# Tuning a nanobody against a DUF3783 protein

The target is a DUF3783 domain-containing protein from Eubacteriales, and the binder is a 123-residue nanobody. All structures here are computed models, and every binding outcome is a prediction drawn from them rather than a measurement.

Target sequence: MKARIKKTKEMVLCYHKGNEQLLCLLEKLHVPCQIISDSDLEKTISICLQEREGEQTKSQVEIPEPFLLFSGISQKRFDEILNLLRPDFPKLMKAVVTQHNQNWTVVQLYRELCREQKNFGVHQR

Starting nanobody: QVQLQESGGGLVQAGGSLRVSCAASGRTSSDLIVAWFRQAPGKEREFLAAMRWDGGTKYGDSVRGRFTISRDYAKNSVDLQLDGLRPEDTAVYYCAADDFVTNVSSSRFYRYWGQGTQVTVSS

Structure prediction before any mutation:
Amino acid sequence: MKARIKKTKEMVLCYHKGNEQLLCLLEKLHVPCQIISDSDLEKTISICLQEREGEQTKSQVEIPEPFLLFSGISQKRFDEILNLLRPDFPKLMKAVVTQHNQNWTVVQLYRELCREQKNFGVHQR
Amino acid sequence: QVQLQESGGGLVQAGGSLRVSCAASGRTSSDLIVAWFRQAPGKEREFLAAMRWDGGTKYGDSVRGRFTISRDYAKNSVDLQLDGLRPEDTAVYYCAADDFVTNVSSSRFYRYWGQGTQVTVSS
């Protein structure tokens, strides 16, 4: 019998873009929430999750809307968060952090999600 | 609320075809993003295809060119045509839906789910 012990720390990375209503809703949750800013967009997601304090660097990139990244969230908790967000933020950009995408930068993941949405219907049949 | 019911599963010979259907009640399927997933025993749920309310589609890499998603407005359903079936396509096929899903290939974002329909492909 082989088993892997997987350590999971719940975290929501929040790029709120000044949206105070979003911040207020997230504060009602019992899930750790870490604010990320324009200076974090060129950091990898894994670095953002591990970073306690970091140097602020000026970034030449920005994301035009709020963006949430969910790491280590159980499905039950995730459903609760989504239900809370849907009434006021039905089209909020959001992603689940995976082993595959955690080494992407925040802006890289955002751009890929936007590309996928724009490319709906262009895939070969 | 939205309720989803899959149908059309069954036993088929390798190389054959099957059409699975996802009927929606409570709302028209054109108001939703609808996706098909499958899950074989011992495996994680796999994204197959999605259809957006504007008619846009997206396919998973493993089934590109073999599966076709389409909408049947008369039945208020979103169907998945399964062609060139192989024994490895044996799985329970699930329909899922939501009003908006950022990452359509992630099953975690879908609110509404059907019960599943079994597709079995014999060699």

Residues are numbered sequentially along each chain, not by an antibody scheme.

The nanobody starts out covering two neighboring patches. At one, its Ile33 (CDR1), Ala50, Arg52 and Lys58 (CDR2) and Val104 (CDR3) gather around the target's helical Phe120, with Lys58 also forming a salt bridge to target Glu116. At the other, CDR3 lies along the target's Lys94–Val96 strand and reaches its Gln75, Phe78 and Arg86. Each mutant is compared with its parent, the best design up to that point.

## 1. Arg111→Leu

Arg111→Leu leaves the binder with a looser predicted hold on the target than the parent has. This CDR3 arginine packs against target Arg86 despite their shared charge. Leucine removes the repulsion, but the mutant finds no reliable pose, so the long side chain may offer more in packing than it costs in charge. The parent stays.

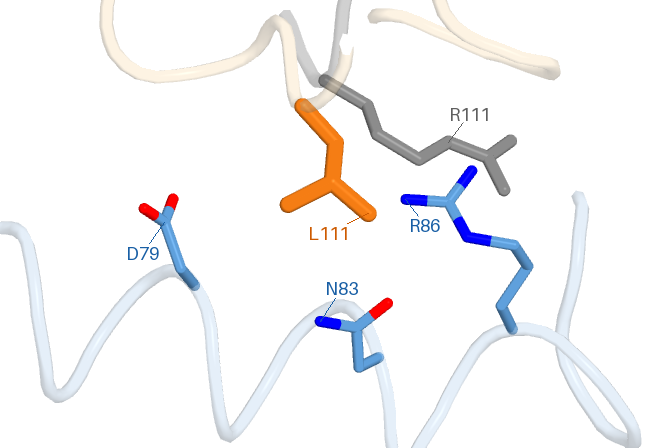
Arg111→Leu near target Asp79, Asn83 and Arg86, with the old side chain gray, the new one orange and target residues blue. Dashes in these pictures mark polar contacts in a single prediction; only those that persist from model to model count as bonds in the text.

## 2. Phe100→Leu/Thr102→Val

Phe100→Leu/Thr102→Val greatly weakens predicted binding and is dropped. In the parent's CDR3, Phe100 rests on target Lys91, while Thr102 packs against Met93, Lys94 and Leu113 and hydrogen-bonds to the Lys94 backbone. The mutant cannot be placed with confidence. Valine has threonine's shape without its hydroxyl, and leucine lacks the flat ring; either loss could matter.

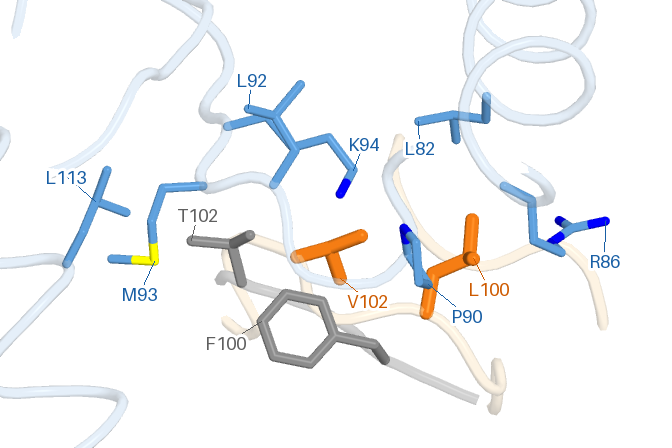
Phe100→Leu/Thr102→Val beside target Leu82, Arg86, Pro90, Met93, Lys94 and Leu113.

## 3. Asp98→Trp/Arg108→Leu

The Asp98→Trp/Arg108→Leu mutant is predicted to bind far less strongly than the parent. Both positions are in CDR3. Asp98 forms a salt bridge with target Arg86, and Arg108 hydrogen-bonds to Gln75 and the Ile73 backbone while packing on Gln75 and Phe78. No dependable pose emerges. Trading both charged groups for hydrophobic ones may be too much, though the blame cannot be divided. Neither is kept.

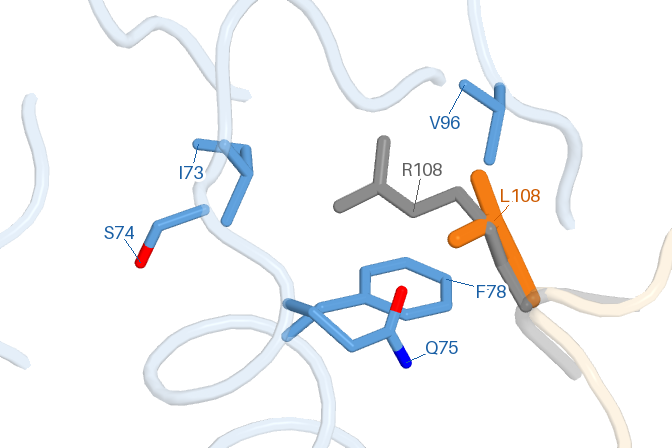
Arg108→Leu, laid onto the parent's pose, near target Ile73, Ser74, Gln75, Phe78 and Val96.

## 4. Thr102→Asp/Val104→Asp

Should the binder carry Thr102→Asp/Val104→Asp, its affinity is expected to fall steeply. These CDR3 residues lie against largely nonpolar surfaces: Thr102 on target Met93 and Leu113, and Val104 on Phe120. The mutant has no convincing placement, plausibly because carboxylates are costly to pull out of water into such surroundings. The parent is retained.

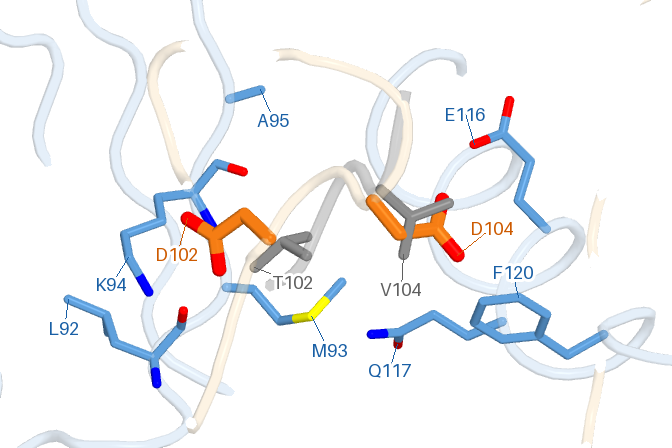
Thr102→Asp/Val104→Asp, laid onto the parent's pose, near target Met93, Lys94, Glu116, Gln117 and Phe120.

## 5. Asn103→Val/Arg108→Ile

Asn103→Val/Arg108→Ile tightens the binder's modeled hold on the target. In CDR3, Asn103 packs on target Leu113, whereas valine only brushes Lys94, Ala95 and Leu113. Ile108 gives up arginine's side-chain hydrogen bonds but keeps the backbone bond to Gln75, still packs on Gln75 and Phe78, and reaches Val96.

The loop's other contacts shift too. Binder Asp99 gains a salt bridge to target Arg86, Phe100 leaves Lys91 for Leu82 and Arg86, and Phe109 loses Val96. This reseating may explain the gain, but the pair does not show which substitution drives it. Both go into the new parent.

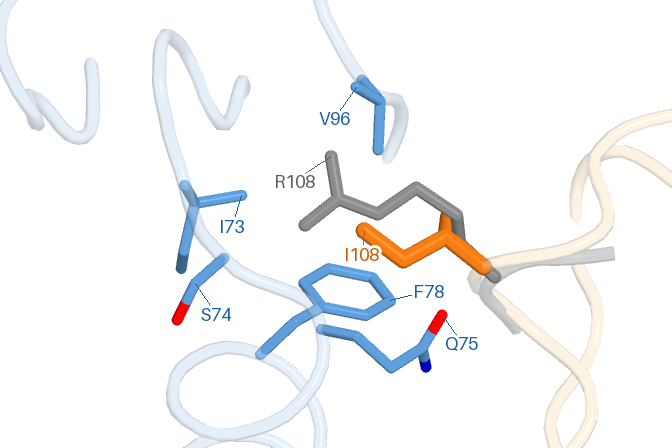
Arg108→Ile beside target Ile73, Ser74, Gln75, Phe78 and Val96.

## 6. Ala50→Arg/Arg52→Gln

Ala50→Arg/Arg52→Gln sharply weakens computed binding. In the parent's CDR2, Ala50 just grazes target Phe120, and Arg52 packs on Phe120 and Val122. The mutant's pose is unresolved. A long, charged side chain at position 50 could crowd the ring, although the glutamine may also contribute. Both are discarded.

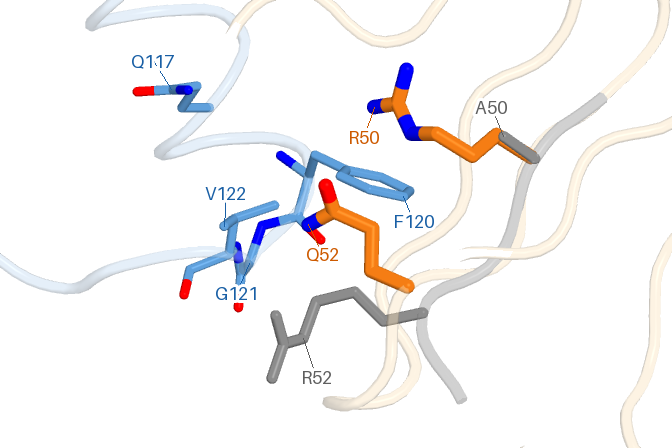
Ala50→Arg/Arg52→Gln, laid onto the parent's pose, near target Gln117, Phe120, Gly121 and Val122.

## 7. Asp54→Glu

The Asp54→Glu mutant is predicted to bind more strongly than the parent. This CDR2 aspartate has no steady contact with the target. Glutamate carries the same charge one methylene farther out and lightly touches His123, near the target's C-terminus. Extra reach may help, though so faint a contact hardly explains the gain. Glu54 is carried forward.

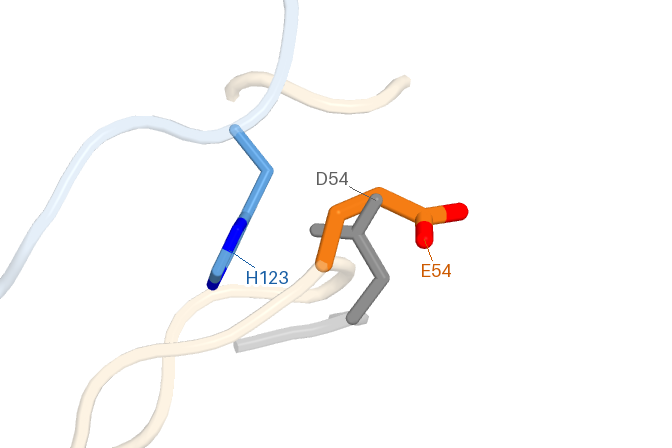
Asp54→Glu near target His123.

## 8. Arg52→Lys

With Arg52→Lys, the binder's affinity is expected to hold about steady. Lysine packs on target Phe120 as arginine does, while binder Lys58 loses its packing against Glu116. The guanidinium group therefore seems dispensable when another long, basic side chain lies along the ring. The parent keeps Arg52.

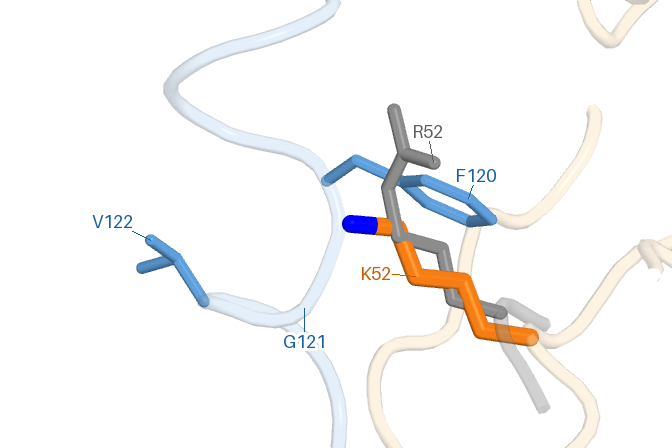
Arg52→Lys beside target Phe120, Gly121 and Val122.

## 9. Lys58→Arg/Phe109→Leu

Lys58→Arg/Phe109→Leu leaves the predicted hold much looser. Lys58 in CDR2 packs on target Glu116 and Phe120 and forms the salt bridge to Glu116; Phe109 in CDR3 sits against Phe78, Leu82 and Lys94. Although charge and hydrophobicity are preserved, the mutant settles into no trustworthy pose. Shape may matter at either site, and the pair is dropped.

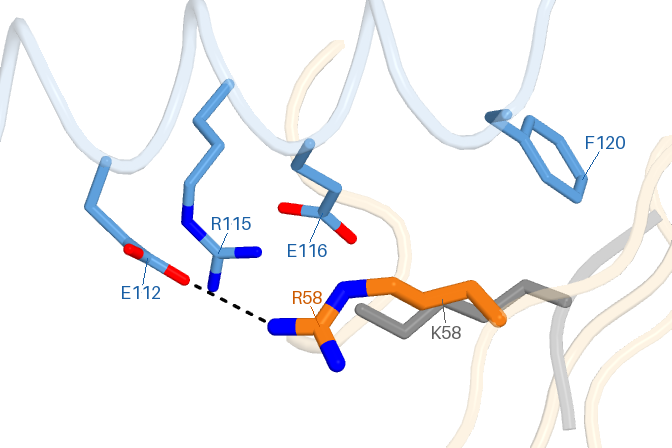
Lys58→Arg near target Glu112, Arg115, Glu116 and Phe120.

## 10. Arg52→Gly

Arg52→Gly weakens modeled binding. With the side chain gone, packing on target Phe120 dwindles to a glancing touch. Binder Lys58 also stops packing on Glu116, but that happens harmlessly with Lys52, so the uncovered ring is the likelier cost in this background. The parent is unchanged.

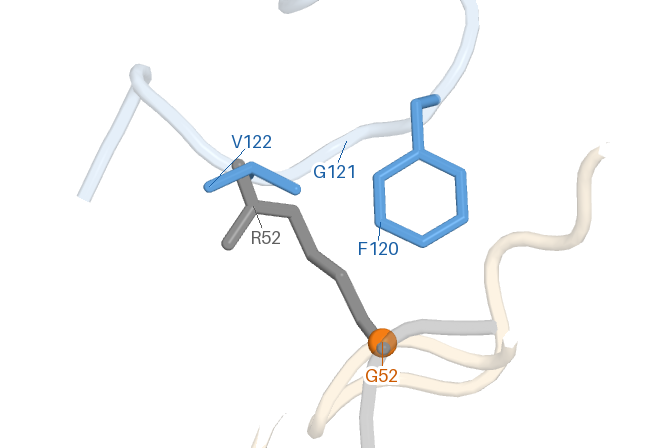
Arg52→Gly beside target Phe120, Gly121 and Val122.

## 11. Arg52→Trp/Thr57→Pro

The Arg52→Trp/Thr57→Pro mutant is computed to bind far more weakly than the parent. Arg52 lies on target Phe120, and Thr57, also in CDR2, skims Asn119 and Phe120. No clear binding pose is found. Tryptophan may be too bulky here, or proline, which restricts the backbone and has no amide hydrogen, may distort the loop. Neither is adopted.

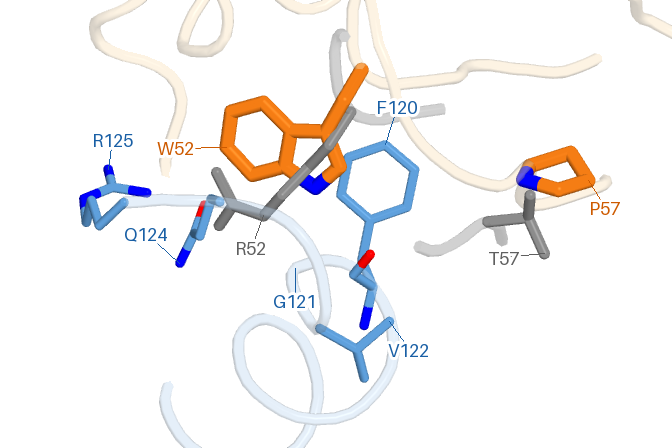
Arg52→Trp/Thr57→Pro near target Phe120, Gly121, Val122, Gln124 and Arg125.

## 12. Arg52→Gly/Ile108→Arg

If the binder carries Arg52→Gly/Ile108→Arg, its predicted affinity rises. Gly52 again makes only slight contact with target Phe120, and binder Lys58 again loses its packing on Glu116. The restored Arg108, however, keeps isoleucine's contacts with Gln75, Phe78 and Val96 and adds hydrogen bonds to Gln75 and the backbones of Ile73 and Ser74. Binder Phe109 regains Val96.

Since Gly52 alone is unfavorable on the same parent, the credit goes to Arg108, probably because it combines a nonpolar stem with a hydrogen-bonding tip. That also suggests Val103 drives the gain in mutant 5. Both substitutions enter the new parent.

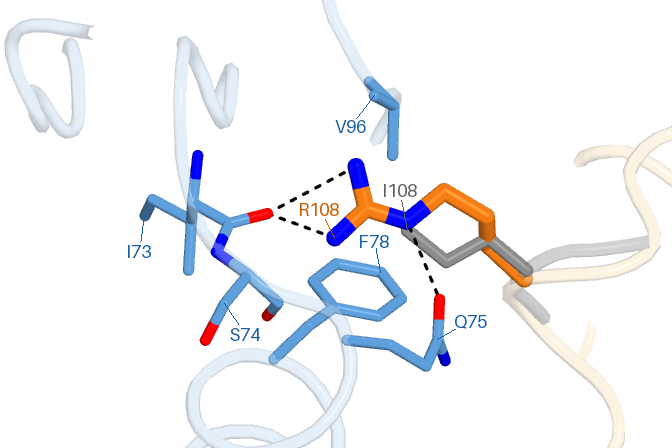
Ile108→Arg beside target Ile73, Ser74, Gln75, Phe78 and Val96.

## 13. Glu54→Gln/Gly56→Met

Glu54→Gln/Gly56→Met greatly loosens the computed hold. In this parent's CDR2, Glu54 packs against target Arg125, and Gly56 sits at the edge of Phe120. The mutant's placement is uncertain. Glutamine removes a negative charge beside an arginine, while methionine adds bulk where the loop may need glycine's flexibility; either could be responsible. The parent stays.

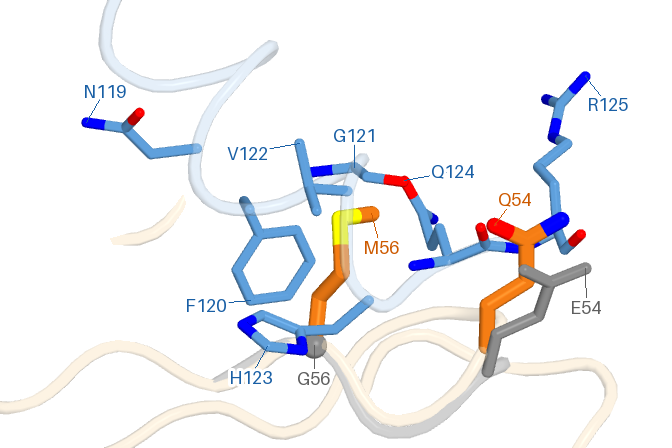
Glu54→Gln/Gly56→Met, laid onto the parent's pose, near target Asn119, Phe120, His123 and Arg125.

## 14. Glu54→Asp/Phe109→Leu

Glu54→Asp/Phe109→Leu weakens predicted binding. The shorter Asp54 loses target Arg125 and merely grazes Phe120 and Gly121. Leu109 keeps Phe78 and Lys94 but loses the ring's contacts with Leu82, Ala95 and Val96, while binder Val103 picks up Leu113. Both shortened side chains cover less of the target, so both may contribute. Neither is kept.

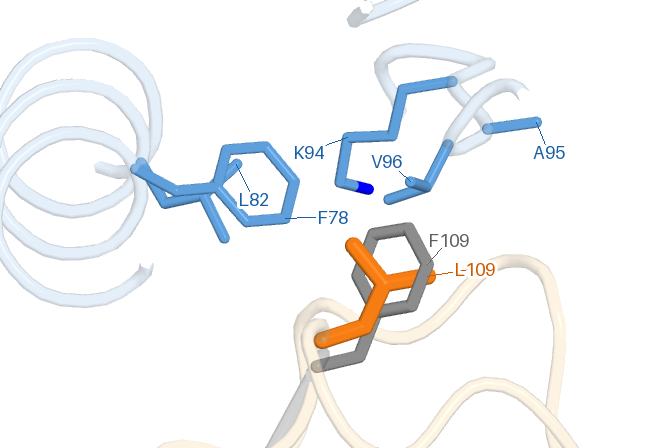
Phe109→Leu beside target Phe78, Leu82, Lys94, Ala95 and Val96.

## 15. Phe100→Trp/Arg108→Gln

The Phe100→Trp/Arg108→Gln mutant is expected to bind much less strongly than the parent. Phe100 here nestles among target Leu82, Leu85, Arg86, Phe89, Pro90, Leu92 and Lys94. Tryptophan adds a hydrogen bond to the Pro90 backbone but loses Phe89, Leu92 and the main-chain bond to Lys94. Binder Thr102 trades its bond to the Lys94 backbone for bonds to the Lys94 side chain and Leu92 backbone.

Gln108 retains only the packing on Phe78 and none of the hydrogen bonds. CDR3 thus appears less well seated at both sites, and the pair is rejected.

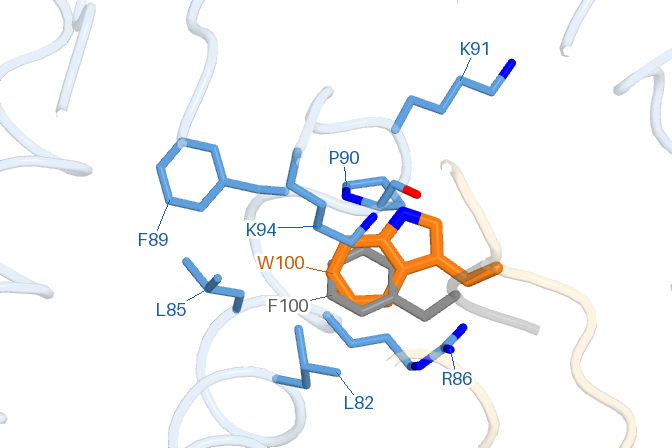
Phe100→Trp beside target Leu82, Leu85, Arg86, Phe89, Pro90 and Lys94.

## The final design

The best design is mutant 12, which differs from the start by Arg52→Gly/Asp54→Glu/Asn103→Val. Its interface is modeled with confidence, and it is predicted to bind far better than the starting nanobody.

Final nanobody: QVQLQESGGGLVQAGGSLRVSCAASGRTSSDLIVAWFRQAPGKEREFLAAMGWEGGTKYGDSVRGRFTISRDYAKNSVDLQLDGLRPEDTAVYYCAADDFVTVVSSSRFYRYWGQGTQVTVSS

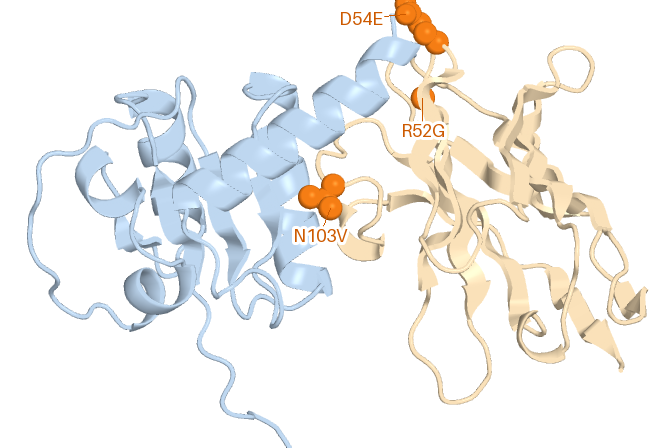
The final complex, with the target pale blue, the binder pale orange and the side chains that differ from the start as orange spheres.

## What this target wants

The predictions favor a CDR3 with phenylalanines at 100, in the hydrophobic pocket around target Leu82 and Leu92, and at 109, against Phe78 and the Lys94–Val96 strand. Between them, they favor Thr102 bonded to the Lys94 backbone and a small nonpolar Val103 on Ala95. Position 108 does best as arginine, packing on Phe78 while bonding to Ile73–Gln75. Target Arg86 is met by the binder's acidic Asp98 and Asp99, with Arg111 preferred to leucine alongside.

Around target Phe120, the favored arrangement is compact nonpolar side chains at binder positions 33, 50 and 104, with Lys58 paired to Glu116 and a glutamate at 54 long enough to approach Arg125. Gly52 is tolerated but is not a demonstrated advantage.

The models discourage acids at 102 and 104, bulk or proline in CDR2, and resizing either CDR3 phenylalanine. These warnings come from double substitutions, so they are less certain for any single position.